# Shaping a minibinder against a DUF538 protein

The binder covers a patch of strands and loops on a DUF538 domain-containing protein from Pentapetalae, where exposed hydrophobic side chains lie beside a cluster of charges.

Target sequence: MSAVTEEIKASATEVYHGNEMCQIKSKFILREMGLPNGLLPLKDMEECGYVKETGFVWLKQKKRTDHTFQKIGKLTSYANEVTAVIEKGKIKKLTGVKTKELLFWIKLSDIYVDDPPTGKITFKTPTGLYRTFPTSAFEIEGCEEPSGQVKEV

Starting binder, 88 residues in three helices: DLQLRRRILKIMKLVLGASAAVDKHREASKKGKLKLLKKVLRELNSIKYKIQNTYKRKKTMTKKEVEKFSRETEKKIKEIIKWIKENQ

Predicted complex (target, then binder):
């Protein structure tokens, strides 16, 4: 069953359909919250949404995908539905994301950058274990150029 | 089931610590990976034994939960053993 109910969709500030708009809007929201725009590299997205009042976000893609962050050599898996609560500098209650560490797929629950910024980003498991990497490993180059000035929802 | 959760946490700490050490050098030492996976294997075998004993003595887990966790633990043990055999 989907974690995104009709009640959640009705309370959403923004809902987008189709891959192009979902790619643009998901990267924009990450940047607005001070997070690198390449954290959630889903493919062939069908729907995404944002509830400003709670910070709840969801991203739906046609099928699960894997992504390798080349700068750090980490294989990460993204489910067909990814949900989280986003706030400034932080993603909480993340679902649908796993990273592979030495033959083990490890579920991630939180992602955050430091305040004040240090150039480092931390990925945390539900059990409180964490890994820290350079924030630059999760940036998609050139995204800020197409966005121009203020972005509309 | 605090004992089981503590053991799982220990394994995850070993895995993450080992992965971080390997990443620091940007090249996985086959010997280093082998040594660390053998440590993880010992902990997994210990957990397998603990699951069986916990069910028998305290019944803090249902029979279905014991079976599920045992299957998952055995699967990972087999994966690690296979990797070790292929890389010795």
């Amino acid at each position: 069953m989907s974690a995104v109910t009709e009640e959640i969709k009705a309370s959403a500030t923004e809902v987008y359909h189709g891959n192009e708009m979902c790619q643009i809007k998901s990267k924009f929201i990450l940047r607005e919250m001070g997070l690198p725009n390449g954290l959630l590299p889903l493919k062939d997205m069908e729907e995404c949404g944002y509830v400003k009042e709670t910070g709840f976000v969801w991203l739906k893609q046609k099928k699960r995908t894997d992504h390798t962050f080349q700068k750090i050599g980490k294989l990460t898996s993204y489910a067909n539905e990814v949900t989280a609560v986003i706030e400034k500098g932080k993603i909480k209650k993340l679902t649908g994301v796993k990273t592979k560490e030495l033959l083990f797929w490890i579920k991630l629950s939180d992602i955050y950058v430091d305040d004040p910024p240090t150039g480092k980003i931390t990925f945390k498991t539900p059990t409180g274990l964490y890994r820290t990497f350079p924030t630059s490993a999760f940036e998609i180059e050139g995204c800020e150029e197409p966005s121009g000035q203020v972005k509309e929802v | 089931d605090l004992q089981l959760r503590r053991r799982i946490l220990k394994i995850m700490k070993l895995v993450l610590g080992a992965s971080a050490a390997v990443d620091k050098h940007r090249e996985a030492s086959k010997k280093g990976k082998l040594k660390l996976l053998k440590k993880v294997l010992r902990e997994l075998n210990s957990i397998k034994y603990k699951i069986q004993n916990t069910y028998k003595r305290k019944k803090t887990m249902t029979k279905k939960e014991v079976e599920k966790f045992s299957r998952e633990t055995e699967k990972k043990i087999k994966e690690i053993i296979k990797w070790i055999k292929e890389n010795q």

The target's Leu102, Leu103, Phe104, Ile106 and Leu129 form the hydrophobic part, and its Lys74, Glu101 and Arg131 the charged part. Binder helix 1 initially runs across both. All structures and binding outcomes here are computed, not measured in a laboratory.

## Round 1: A20V+D23N+L44F

On binder helix 1, Ala20 rests against target Arg131, while Asp23 forms salt bridges with target Lys74 and Arg131. Leu44, on helix 2, grazes target Phe104.

For this variant, we'd expect binding to be far weaker than the starting design's. It has no reliable placement on the target. Losing Asp23's charge is a plausible cause, though either larger side chain could contribute.

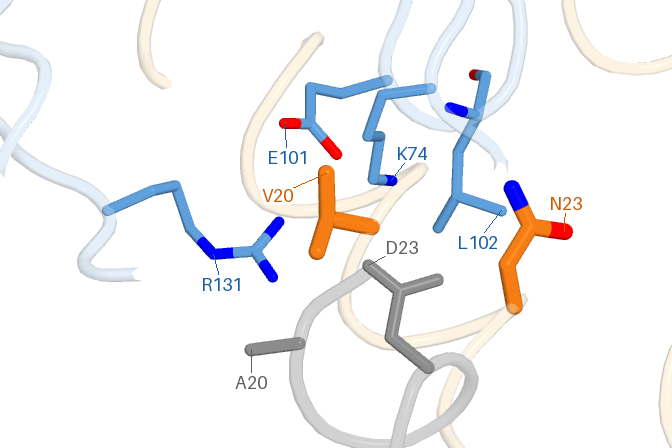
D23N and A20V, overlaid on the earlier pose near target Lys74, Glu101 and Arg131, with old side chains gray, new ones orange and target residues blue. These views use one predicted model apiece and draw its polar contacts as dashes; a bond that most other predictions lack is treated as absent in the text.

## Round 2: R26I

Arg26, on binder helix 1, hydrogen-bonds to the backbone of target Lys71.

Carrying R26I, the binder is predicted to be severely impaired relative to the start, and its position becomes uncertain. Isoleucine cannot make that bond, and its branched, oily side chain may also suit this polar edge poorly.

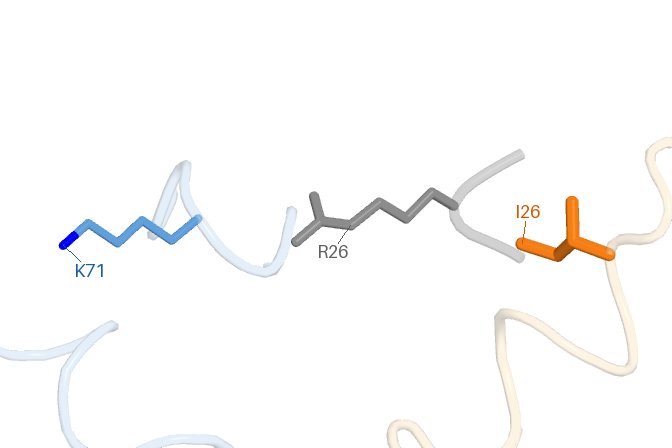
R26I, overlaid on the earlier pose beside target Lys71.

## Round 3: V15I+L16R+W83V

On binder helix 1, Val15 touches target Glu101 and Phe104, and Leu16 nestles among target Glu101, Ile106, Leu129 and Arg131. Trp83, on helix 3, meets target Leu103.

This variant is one to drop, with weaker predicted binding than the start. No dependable pose emerges. Arginine at 16 would bring positive charge into a largely hydrophobic site near target Arg131, but its effect isn't isolated.

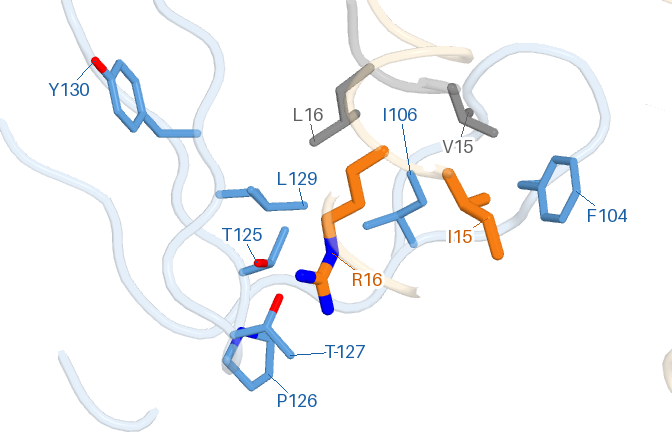
L16R and V15I, overlaid on the earlier pose near target Phe104, Ile106 and Leu129.

## Round 4: I11L+K58L+S70A

The binder's Ile11, Lys58 and Ser70 sit on helices 1, 2 and 3 respectively, none in steady contact with the target.

Versus the start, this variant is modelled to bind worse, without a settled pose. The contacts don't explain the loss.

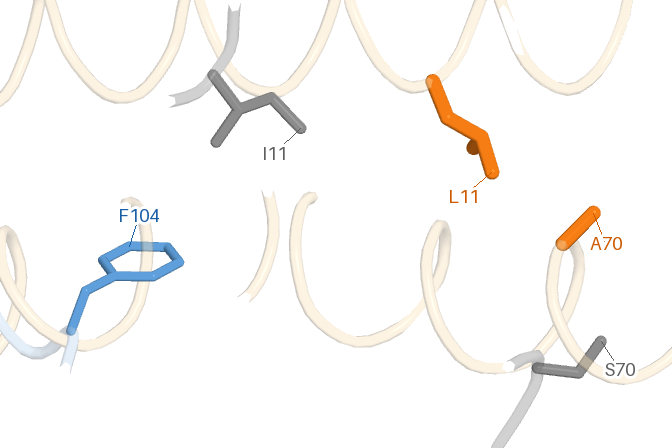
I11L and S70A, overlaid on the earlier pose with target Phe104.

## Round 5: A18L+S19A

On binder helix 1, Ala18 brushes target Leu102. Neighbouring Ser19 hydrogen-bonds to target Lys74 and Glu101 and also touches Leu102.

In silico, affinity is on par with the start, which remains the best design so far. Binder Leu18 now leans on target Leu102, and binder Ile80 reaches Leu103. The new Ala19 still touches target Glu101 but loses the hydrogen bonds. Added packing may offset the lost polar contacts.

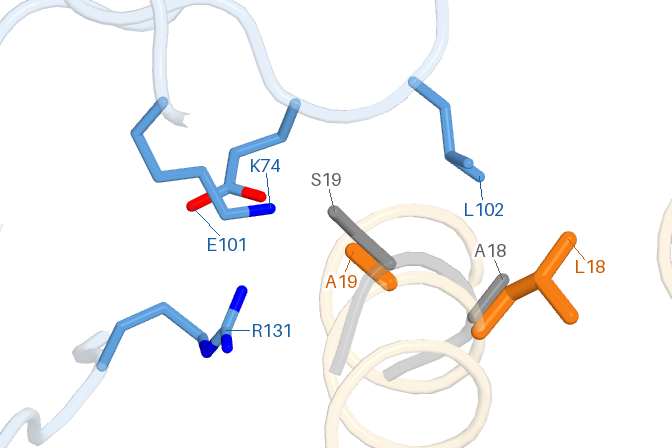
S19A and A18L with target Lys74, Glu101, Leu102 and Arg131.

## Round 6: K13H+R26K

Lys13, on binder helix 1, lies against target Leu129, while binder Arg26 bonds to the target backbone at Lys71.

The predicted consequence for complex formation is a loss relative to the start, with no trustworthy pose. Both replacements are shorter and may reach their partners less well, though either could be responsible.

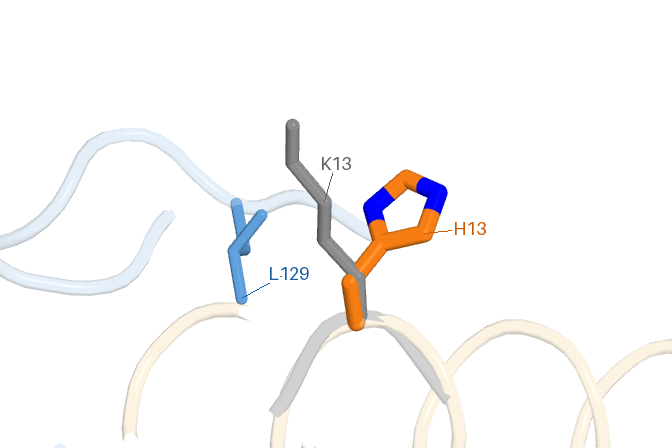
K13H beside target Leu129.

## Round 7: L9Q+M12S+K76I

On binder helix 1, Leu9 covers target Leu129, and Met12 covers target Phe104 and Ile106. Lys76, on helix 3, touches target Phe104 and hydrogen-bonds to the backbone of Leu103.

We'd expect weaker binding than the starting design's, and the variant cannot be placed reliably. The polar swaps probably cover the hydrophobic patch less well, and isoleucine gives up the hydrogen bond. Their shares of the loss are unknown.

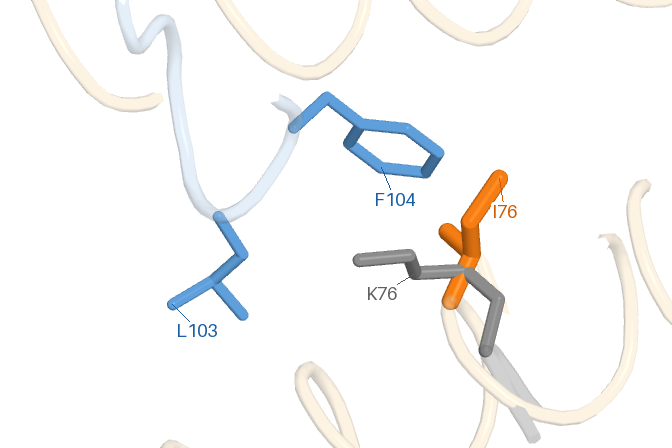
K76I, overlaid on the earlier pose near target Leu103 and Phe104.

## Round 8: L16D

This swap changes only binder Leu16, seated among target Glu101, Ile106, Leu129 and Arg131.

With L16D, predicted binding is greatly impaired compared with the start, and no clear pose remains. Burying a carboxylate beside target Glu101 is probably costly. Together with round 3, this suggests that the site prefers a hydrophobic side chain to either charge.

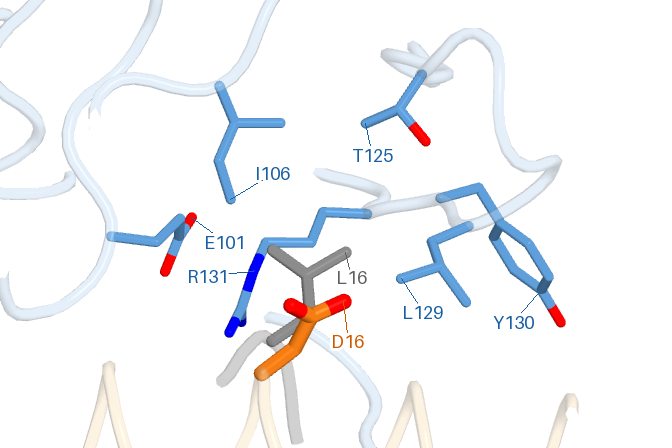
L16D among target Glu101, Ile106, Leu129 and Arg131.

## Round 9: D23E

Binder Asp23 pairs with target Lys74 and Arg131, while sitting close to the like charge of Glu101.

D23E brings no predicted gain or loss, so the starting design stays. Glutamate keeps the salt bridges and the nearby like charge, although binder Ala20 loses touch with target Arg131. Charge seems to matter more here than exact length.

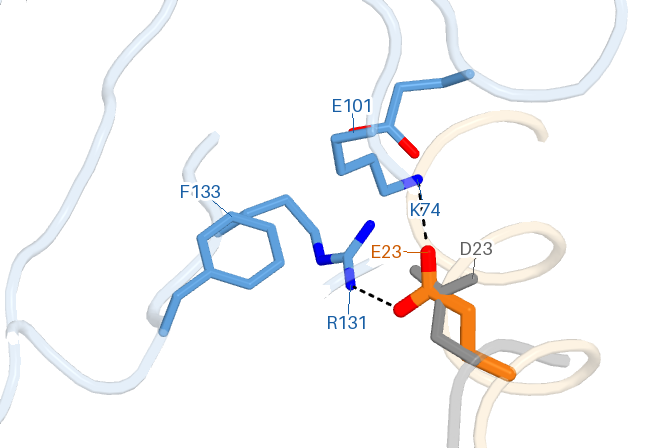
D23E with target Lys74, Glu101 and Arg131.

## Round 10: V22F

Val22, on binder helix 1, has no steady contact with the target.

Versus the start, V22F is predicted to bind better and becomes the best design so far. Phe22 packs against target Leu102, so the larger ring probably buries hydrophobic surface that valine cannot reach.

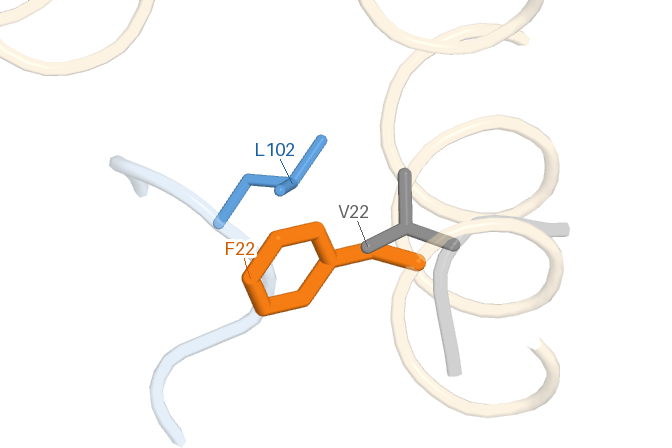
V22F beside target Leu102.

## Round 11: V15I+S19F+R26S

In the V22F design, binder Val15 touches target Glu101 and Phe104, and binder Ser19 hydrogen-bonds to target Lys74 and Glu101. Binder Arg26 now bonds to the backbone of target Ile72.

Computed affinity declines sharply relative to the best design so far, leaving no reliable pose. Position 19 accepted alanine in round 5, so phenylalanine may crowd the charged cluster, though the other swaps could contribute.

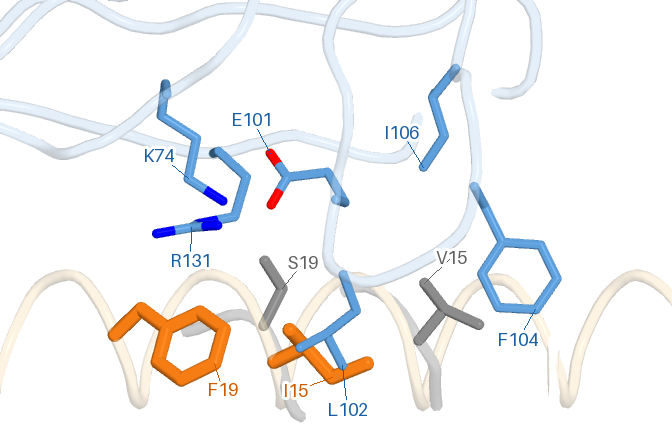
S19F and V15I, overlaid on the earlier pose near target Lys74, Glu101, Leu102 and Phe104.

## Round 12: R26S+I51W

Binder Arg26 bonds to the backbone of target Ile72, while Ile51, on binder helix 2, only skims target Phe104.

The modelled effect on complex formation is about nil, and the V22F design stays. Neither new residue holds a target contact. Arg26's hydrogen bond therefore appears dispensable, at least in this combination.

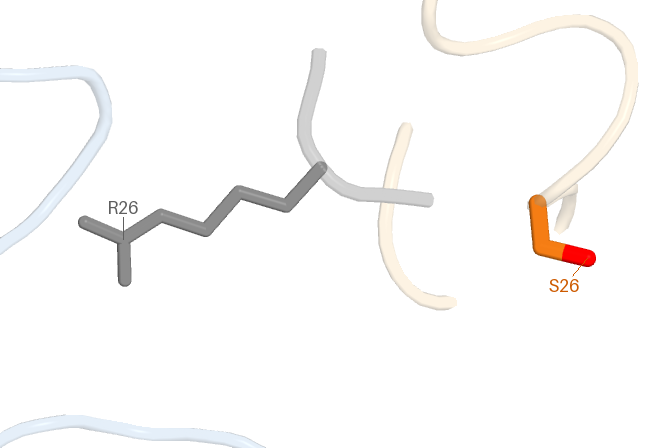
R26S, with the old binder overlaid on the new pose and no target residue close enough to draw.

## Round 13: D23Y+L44F

Binder Asp23 makes its salt bridges to target Lys74 and Arg131, and binder Leu44 lightly touches target Leu102 and Leu103.

We'd expect much weaker binding than for the best design so far. The pose is unresolved. As in round 1, removing the acid is a likely cause, but both rounds include L44F, so the two explanations cannot be separated.

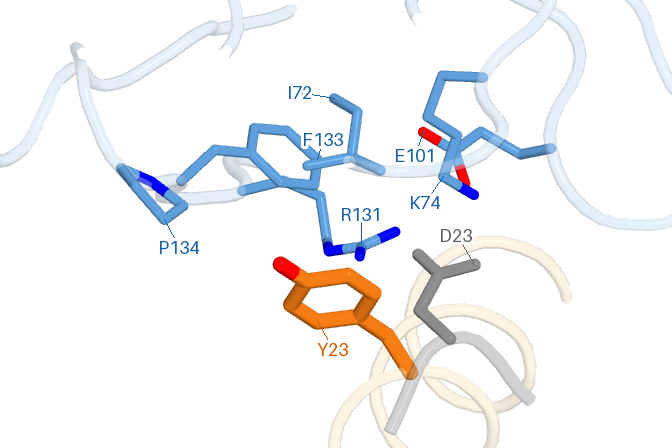
D23Y near target Lys74, Glu101, Arg131 and Phe133.

## Round 14: L37S+Q52Y

Leu37 and Gln52 lie on binder helix 2, and neither steadily touches the target in the V22F design.

This variant is a keeper, predicted to bind better, and both swaps join V22F. Neither new side chain makes a steady contact, but binder Leu41, Leu44 and Lys48 now meet target Leu103, Leu102 and Phe104 respectively. The pair may act indirectly by changing how helix 2 sits.

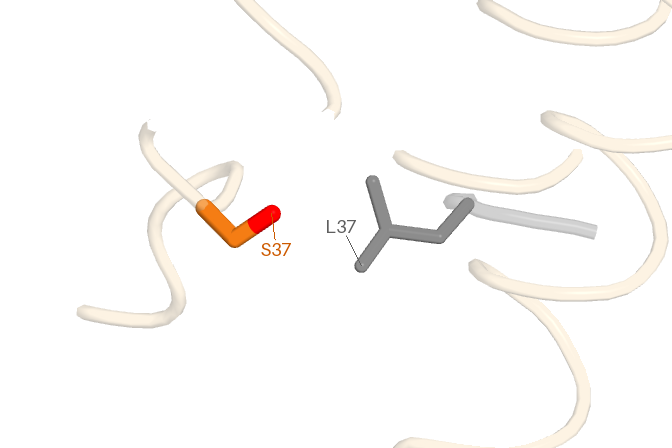
L37S, with the old binder overlaid on the new pose and no target residue within drawing range.

## Round 15: R26I

In the new best design so far, binder Arg26 only grazes target Ile72 and Gly73.

Versus that design, R26I is predicted to bind worse. Ile26 makes no steady contact. Since serine was tolerated in round 12 and there is no steady hydrogen bond to lose here, isoleucine itself may be the problem.

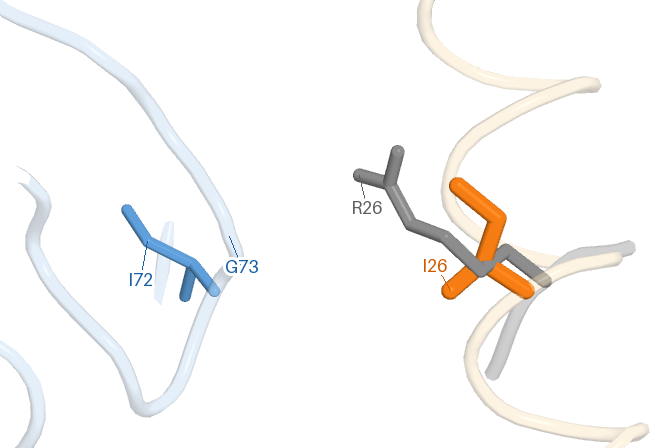
R26I near target Ile72 and Gly73.

## Round 16: W83Y

Trp83, on binder helix 3, no longer holds a target contact at this stage.

In silico, W83Y roughly matches the affinity of the best design so far and is not carried forward. Tyrosine also stays off the target, which probably explains the indifference.

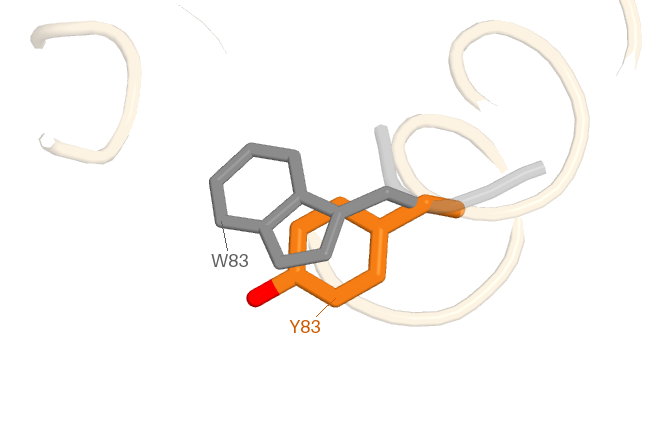
W83Y, with no target residue close enough to draw.

## Round 17: L36H+K48I+I51K

Leu36, in a binder loop, brushes target Leu102. Lys48 and Ile51, on binder helix 2, both rest on target Phe104.

The predicted consequence is a large loss against the best design so far. His36 and Lys51 make no steady contact, Ile48 only grazes target Leu102, and binder Leu41 leaves target Leu103. Helix 2 seems to lose its grip on the hydrophobic patch, though no single swap can be blamed.

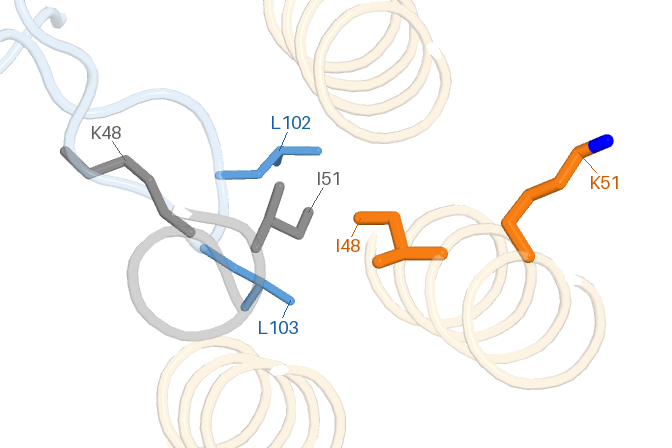
K48I and I51K near target Leu102 and Leu103, with the old binder overlaid on the new pose.

## Round 18: L36N+K58L+E74D

Binder Leu36 lightly touches target Leu102, while binder Lys58 (helix 2) and Glu74 (helix 3) have no steady target contact.

We'd expect far stronger binding than for the best design so far, and all three swaps are kept. None of the new residues holds a contact. Elsewhere, binder Val15 gains packing against target Glu101 and Leu102, and binder Leu16 against Arg131. Binder Asp23 is no longer close to target Glu101, while binder Leu41 and Leu44 lose their packing. Helix 1 may sit better, but the contacts don't reveal which swap causes this.

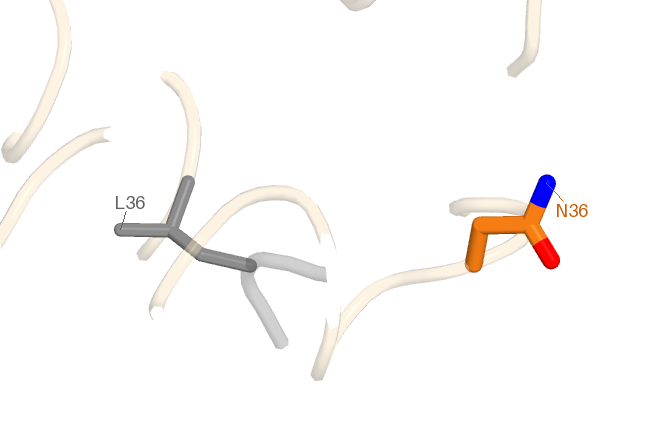
L36N, with the old binder overlaid on the new pose and no target residue near enough to show.

## The final design

The overall best is the round 18 design, carrying V22F+L36N+L37S+Q52Y+K58L+E74D. It is predicted to bind far better than the start, with a confidently modelled interface.

Final sequence: DLQLRRRILKIMKLVLGASAAFDKHREASKKGKLKNSKKVLRELNSIKYKIYNTYKRLKTMTKKEVEKFSRETDKKIKEIIKWIKENQ

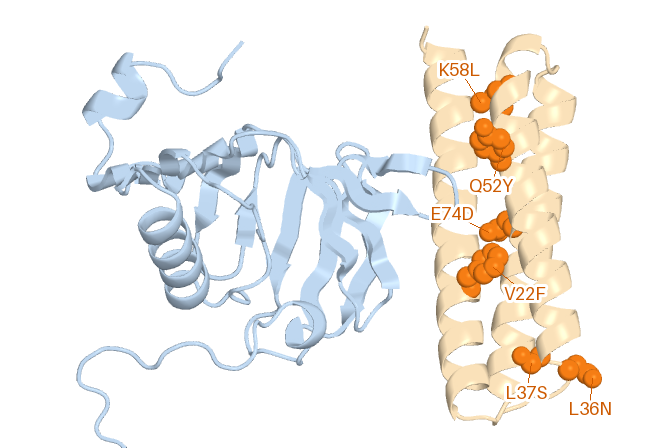
The whole final complex, with the target pale blue, the binder pale orange and side chains that differ from the start as orange spheres.

## What this target wants

The predictions favor an interface carried by binder helix 1, with hydrophobic side chains at Leu9, Met12, Val15 and Leu16. Helped by the long chain of Lys13, these cover target Leu102, Phe104, Ile106 and Leu129. Binder Phe22 extends that cover and is the only gain traced to a single swap.

Facing the target's charged cluster, they favor a small residue at binder position 19 and an acid, Asp or Glu, at 23 to pair with target Lys74 and Arg131. Binder Arg26 can bond to the target backbone, though serine is tolerated in one combination.

Binder helix 2 completes the final interface, with the long Lys48 and aromatic Tyr49, Tyr52 and Tyr55 covering target Leu102 through Phe104. Swaps without direct contacts can shift predicted binding either way, so those positions deserve attention too.

The predictions argue most directly against aspartate at binder position 16 and isoleucine at 26. With less certainty, because the swaps came in groups, they also disfavor arginine at 16, bulk at 19, losing the acid at 23, phenylalanine at 44, and polar replacements for the hydrophobic residues covering target Phe104.